# Mutations in a nanobody designed against a GFA family protein

Target, a GFA family protein from Hyphomicrobiales: MTWTGGCQCGAVRYEFAGEPLALYACHCIECRRQSASAFGMSFVVPRAGFRLTKGKTTVWTRRADSGRHVHCFFCPNCGSRLWHEREGVSEAVTIKAGSLDEPVDMARAIHIWTSRKLPGMTIPEGVVQFPQEPV

Starting nanobody, numbered sequentially along the chain: QVQLQESGGGLVQAGGSLRLSCAASGRDLYIYEMAWFRQTPGKEREFVAAIILSDGKTLYADSVKGRLTISRGNAKNTVSLQMNVLKPDDTAVYYCAARVGPYSKTYHYWGQGTQVTVSS

Structure prediction before any mutation:
């Protein structure tokens, strides 16, 4: 299957051809900030099938709590966060799932840092979840 | 990068037993499910058994149900395959496989395989 996505203004586009690895819904404070939303959605895919199809990104690099660098790619014109790359995970790219043209299936998500979820949020029964990092 | 290592293969007489083990290392990604596949020369790789690591839920191929048992090992990210009442038809290379979430429909990570030979 080929997935497509891009930024809000249309200046940056990408695609991914292949099988995705995982979908995460992260409720931690940092993921709420970077998404400006209730949680961050991370669609983990093999790097081999991922490519830019239009435009160029800017990158911001931060140090995660684990001590690893996270490279955050976004549109320089409109600021949409598009994907991340984590130090030590060279074979995978983390697409910010809200930037995809097609909806992801949240019934298949792994919820992490659920101890930090917003009040009033319900996590569906039976989904894989962890109060903090997965173990 | 996730690496899988099988062990426990060997030669056994028909009706005998073997226990295979697989351990995953390279802890960059959460491992959701582990599975065993097998392959005989000239045939396609076939599914044998799978287990979800968080809750222990299992799935078996019809051809092995009741004779082979997958279980979680004592160490984290370790599974075993208990193989009883072995038949010559069970002769194959047995592969361990893993996937990192319920979103993936296929297994992305594979071991090198371990040979099981069942003599008559």
């Amino acid at each position: 299957m080929t997935w497509t996505g891009g930024c809000q203004c249309g200046a940056v586009r990408y695609e991914f051809a292949g099988e995705p690895l995982a979908l995460y819904a992260c409720h931690c404070i940092e993921c709420r900030r970077q998404s400006a939303s209730a949680f961050g959605m991370s669609f983990v895919v093999p790097r081999a099938g991922f490519r830019l199809t239009k435009g160029k990104t800017t990158v911001w690099t931060r140090r995660a709590d684990s001590g690893r660098h996270v490279h955050c790619f976004f549109c320089p014109n409109c600021g949409s966060r598009l994907w991340h790359e984590r130090e030590g995970v060279s074979e995978a790219v983390t697409i910010k799932a809200g930037s995809l043209d097609e909806p992801v299936d949240m019934a298949r998500a792994i919820h992490i840092w659920t101890s930090r979820k917003l009040p009033g949020m319900t996590i569906p029964e039976g989904v894989v979840q962890f109060p903090q990092e997965p173990v | 990068q996730v690496q899988l290592q099988e062990s426990g293969g060997g030669l056994v007489q028909a009706g005998g037993s073997l226990r295979l083990s697989c351990a995953a290392s390279g802890r960059d990604l959460y491992i959701y499910e582990m599975a065993w596949f097998r392959q005989t020369p000239g045939k396609e790789r076939e599914f044998v058994a799978a287990i979800i690591l968080s809750d222990g839920k299992t799935l078996y191929a019809d051809s092995v149900k009741g004779r082979l048992t997958i279980s979680r090992g004592n160490a984290k990210n370790t599974v075993s395959l208990q193989m009883n009442v072995l038949k010559p038809d069970d002769t194959a290379v047995y592969y361990c496989a893993a996937r990192v979430g319920p979103y993936s429909k296929t297994y992305h990570y594979w071991g090198q395989g371990t040979q099981v030979t069942v003599s008559s």

All structures and outcomes were computed, and none was confirmed by experiment.

## Candidate 1: Y30P and G101A

The binder bearing Y30P and G101A was predicted to engage the target far less tightly than the starting design, which remained the incumbent. In CDR1, Y30 had rested against target I110, F130 and P134, while G101 in CDR3 had grazed target L21 and I110. The variant could not be placed reliably. Proline removed an aromatic surface and alanine may have crowded CDR3, but their effects were not separated.

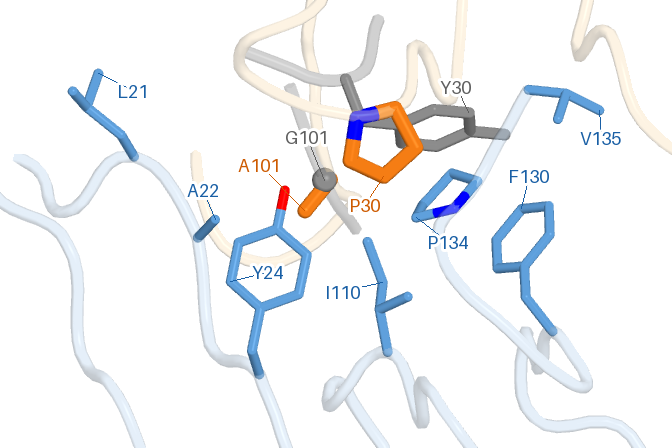
Y30P and G101A, with old side chains in gray, new ones in orange and target residues, including L21, I110, F130 and P134, in blue. Dashes in these pictures mark polar contacts in a single prediction; a bond that most other predictions lack is treated as absent in the text.

## Candidate 2: L29R and Y109K

The L29R/Y109K variant's predicted affinity fell sharply, and the incumbent was kept. L29 in CDR1 had made no persistent contact, whereas Y109 in CDR3 had hydrogen-bonded to target E91. Lysine could in principle pair with that glutamate, yet no dependable complex emerged with both positive charges added.

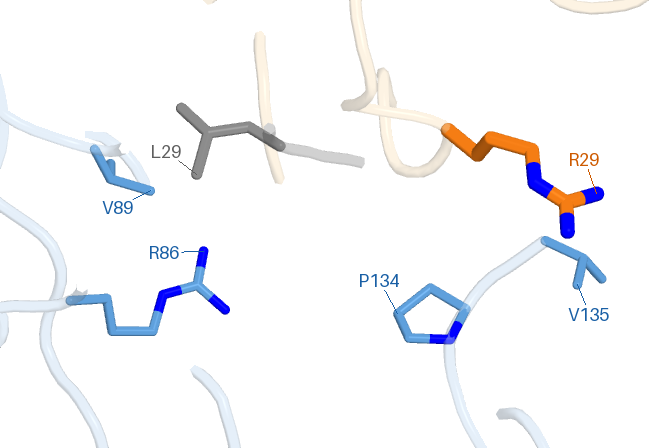
L29R overlaid on the incumbent's pose, with target R86, V89, P134 and V135.

## Candidate 3: K105N

K105N brought a large loss in predicted complex formation and was discarded. K105 in CDR3 had hydrogen-bonded through its backbone to target E19 and lain near the like-charged target R108. Asparagine could have kept that bond while easing the repulsion, so the contacts did not explain the result. The variant's binding mode was uncertain.

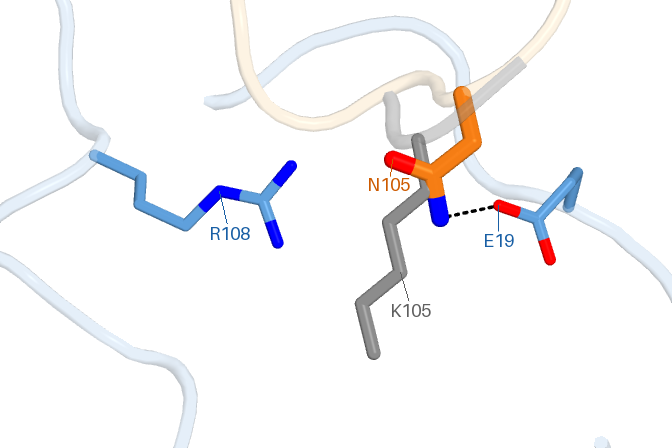
K105N with target E19 and R108.

## Candidate 4: Y103V and S104H

Grafting Y103V and S104H onto the incumbent greatly loosened its modelled grip, and neither was retained. Within CDR3, Y103 had nestled among target P20, A22, L23, F43, V104, D105 and R108, hydrogen-bonding to the backbone of D105. Binder S104 had only brushed target E19, P20 and L21. No reliable pose was found. Valine lacks the reach and hydroxyl of tyrosine, a plausible cause, although the histidine may have contributed.

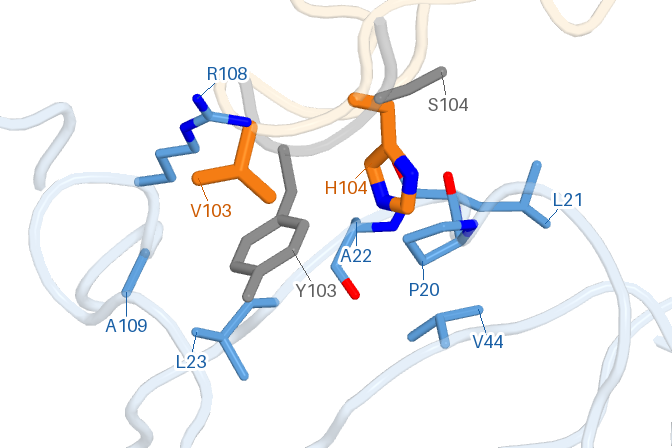
Y103V and S104H overlaid on the incumbent's pose, with target P20, L21, A22, L23 and R108.

## Candidate 5: Y103D and S104D

The binder bearing Y103D and S104D was predicted to hold the target far less tightly than the incumbent and was set aside. Its placement was unresolved. The pair removed the same well-packed CDR3 tyrosine and may have forced carboxylates against a partly nonpolar surface bordered by the target's acidic E19 and D105.

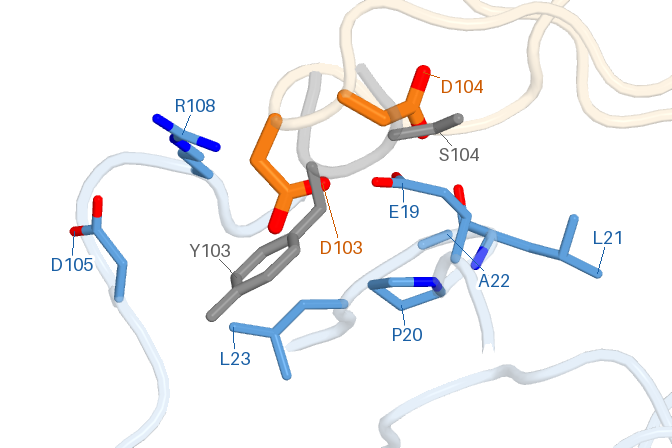
Y103D and S104D overlaid on the incumbent's pose, with target E19, L23, D105 and R108.

## Candidate 6: G101T

The G101T variant's computed affinity decreased, leaving the incumbent in place. The CDR3 glycine had made only glancing contact with target L21 and I110, and the threonine's contacts could not be assigned. A branched side chain may have lacked room or disfavored a backbone shape available to glycine.

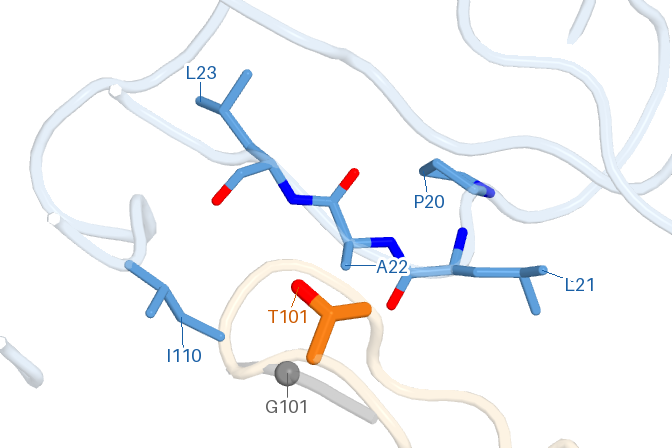
G101T overlaid on the incumbent's pose, with target L21, A22, L23 and I110.

## Candidate 7: G101N

For G101N, the predicted consequence was a large loss of binding, and glycine was kept. No trustworthy arrangement replaced its light contact with target L21 and I110. Asparagine does not branch next to the backbone as threonine does, so the two results suggested a broader need for smallness or flexibility here.

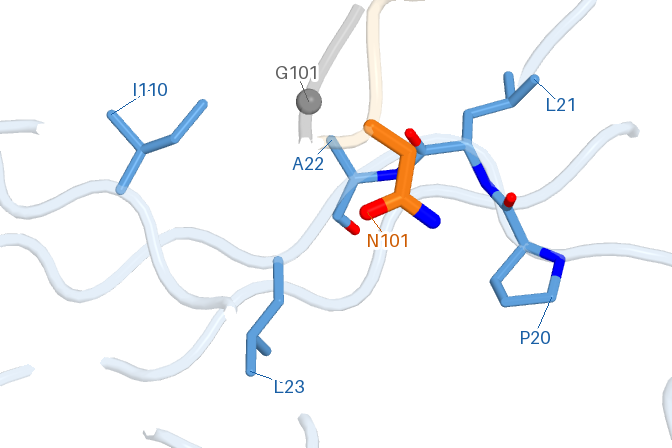
G101N overlaid on the incumbent's pose, with target P20, L21, L23 and I110.

## Candidate 8: D28E and H108Y

Introducing D28E and H108Y improved the modelled grip, and this candidate became the incumbent. In CDR1, D28 had formed a salt bridge with target R68, made a backbone hydrogen bond to target R86 and touched target V89. The longer E28 formed salt bridges with both arginines and lay against target R68 and V89. In CDR3, Y108 kept the histidine's contact with target L21 and also reached target P46. Binder L29 settled against target V89 as well. Greater reach at either mutated position could have accounted for the gain.

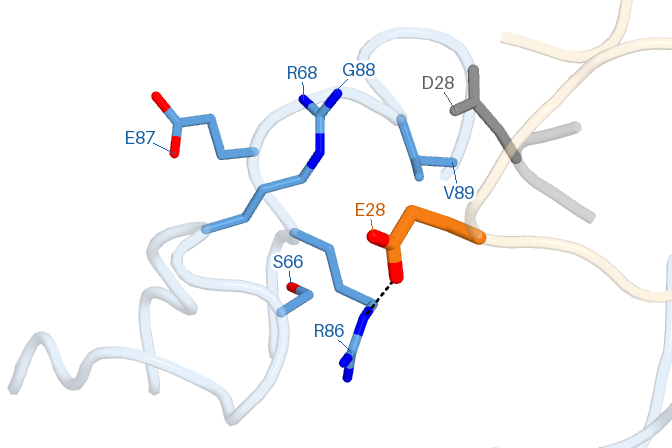
D28E with target R68, R86, G88 and V89.

## Candidate 9: E28R and Y108K

The binder bearing E28R and Y108K was expected to engage the target far more weakly than the new incumbent, which stood. It could not be positioned with confidence. Arginine reversed the CDR1 charge that had paired with target R68 and R86, and lysine removed the CDR3 ring that had covered target L21 and P46. Either change could have been costly.

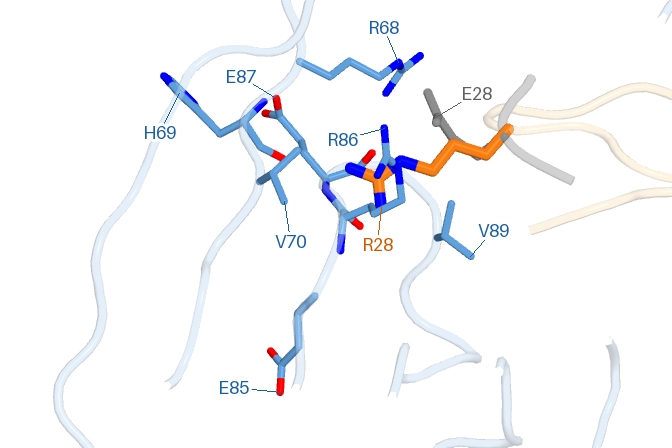
E28R overlaid on the incumbent's pose, with target R68, R86 and V89.

## Candidate 10: S104G and Y109P

Predicted affinity dropped steeply for the S104G/Y109P variant, which was not carried forward. In the incumbent's CDR3, S104 had leaned on target L21, and Y109 had both contacted and hydrogen-bonded to target E91. No clear binding mode remained. Besides removing those side chains, flexible glycine and rigid proline may have reshaped the loop.

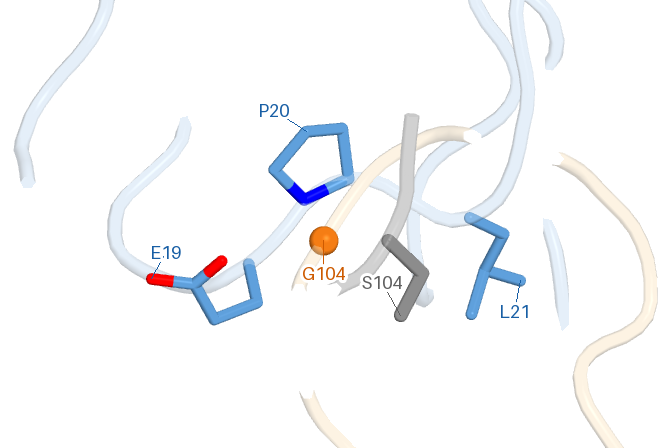
S104G overlaid on the incumbent's pose, with target E19, P20 and L21.

## Candidate 11: L29Q

L29Q led to a large loss in modelled complex formation and was rejected. The CDR1 leucine had sat against target V89, whereas the variant had no well-defined placement. Polar glutamine was probably a poor substitute in that hydrophobic contact, though leucine may also have supported the loop's own shape.

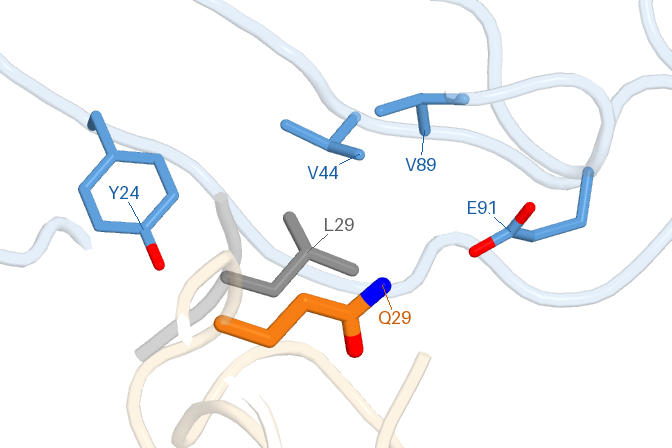
L29Q with target Y24, V44, V89 and E91.

## Candidate 12: R27S

Grafting R27S onto the incumbent tightened its predicted grip, and the mutation was carried forward with D28E and H108Y. R27 in CDR1 had lacked a stable partner, but serine hydrogen-bonded to target E91. Binder E28 gained a backbone-to-backbone hydrogen bond with target G88, and S54 in CDR2 met target F130. In exchange, binder E28 lost its salt bridge with target R86 and its contact with target V89, and binder P102 parted from target R108. The small polar side chain appeared to let CDR1 sit more favorably overall.

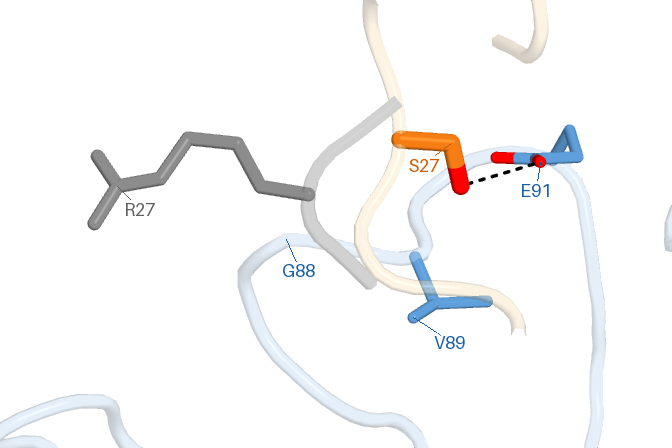
R27S with target G88, V89 and E91, the earlier binder overlaid on the variant's pose.

## Candidate 13: S27Q and Y103R

The binder bearing S27Q and Y103R was predicted to bind far less tightly, so the incumbent was unchanged. The mutations replaced the CDR1 serine bonded to target E91 and the CDR3 tyrosine lodged among target P20, A22, L23, F43, D105 and R108. The new contacts were uncertain. Glutamine may have been too long, or arginine ill suited to a partly nonpolar site beside target R108.

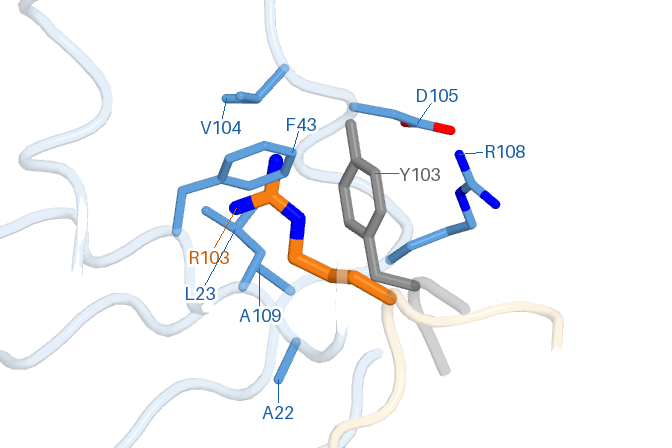
Y103R overlaid on the incumbent's pose, with target L23, F43, D105 and R108.

## Candidate 14: G101N

Made again on the updated incumbent, G101N greatly decreased computed affinity and was dropped. Where the CDR3 glycine had skimmed target L21, A22 and I110, asparagine pressed against the latter two and hydrogen-bonded to the backbone of target L23. Binder L29 also gained contact with target Y24. However, binder S27 lost its hydrogen bond to target E91, and binder E28 lost both its backbone bond and its packing with target G88. Accommodating asparagine may have shifted CDR1 at a cost exceeding the local gains.

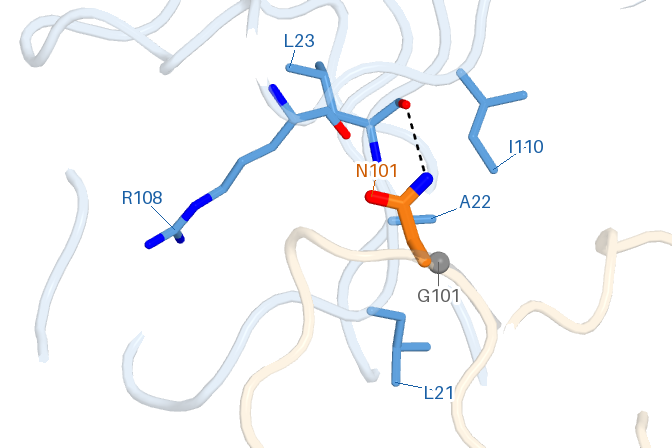
G101N with target L21, A22, L23 and I110.

## Candidate 15: P102Y and Y109F

P102Y and Y109F, both in CDR3, produced a gain in predicted complex formation and were adopted. P102 had contacted only target I110. Y102 spread across target R108, I110 and V128 and hydrogen-bonded to the backbones of target A109 and V128. Binder Y109, by then only grazing target L21 and E91, gave way to a phenylalanine resting on that glutamate.

New hydrogen bonds joined the backbones of binder V2 and V100 to target E91 and Y24, respectively. Binder Y30 left target I110 and F130 and bonded to the backbone of target V135, and binder K105 no longer lay close to target R108. The new tyrosine's broader footprint offered a plausible explanation, but neither mutation was tested alone.

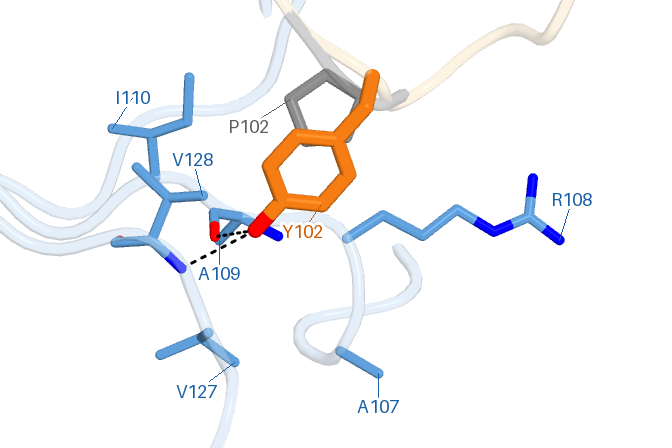
P102Y with target R108, A109, I110 and V128.

## Final design and target preferences

The best design combined R27S, D28E, P102Y, H108Y and Y109F. Its interface was modelled with confidence, and its predicted binding was far better than that of the starting nanobody.

Final sequence: QVQLQESGGGLVQAGGSLRLSCAASGSELYIYEMAWFRQTPGKEREFVAAIILSDGKTLYADSVKGRLTISRGNAKNTVSLQMNVLKPDDTAVYYCAARVGYYSKTYYFWGQGTQVTVSS

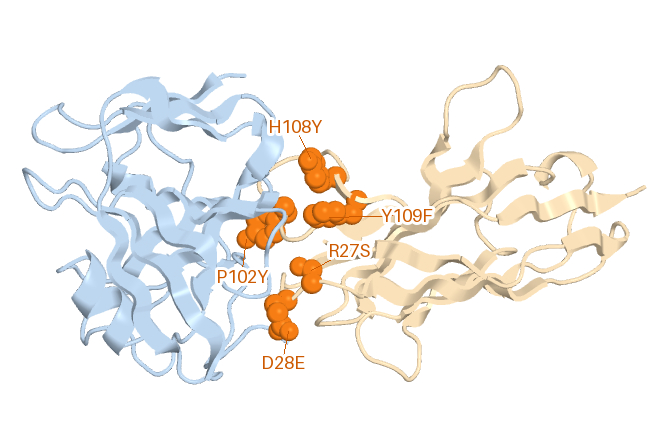
The whole final complex, with the target in pale blue, the binder in pale orange and side chains differing from the start as orange spheres.

The predictions favored an aromatic CDR3. Binder Y103 occupied the site around target L23, F43 and D105, and binder Y102 covered target I110 and V128, each combining packing with hydrogen bonds to the target backbone. Binder Y108 lay over target L21 and P46, and binder F109 against target E91. In CDR1, the favored arrangement was a small polar residue at 27 for target E91, an acidic one at 28 for target R68, a hydrophobic one at 29 for target V89, and tyrosine at 30 beside target P134 and V135.

Single mutations supported serine at binder position 27 and argued against glutamine at 29, threonine or asparagine in place of G101, and asparagine in place of K105. The remaining preferences rested on paired mutations and were less certain. On that evidence, the predictions disfavored replacing binder Y103, placing proline at binder positions 30 or 109, and adding positive charge at binder positions 28, 29, 108 or 109.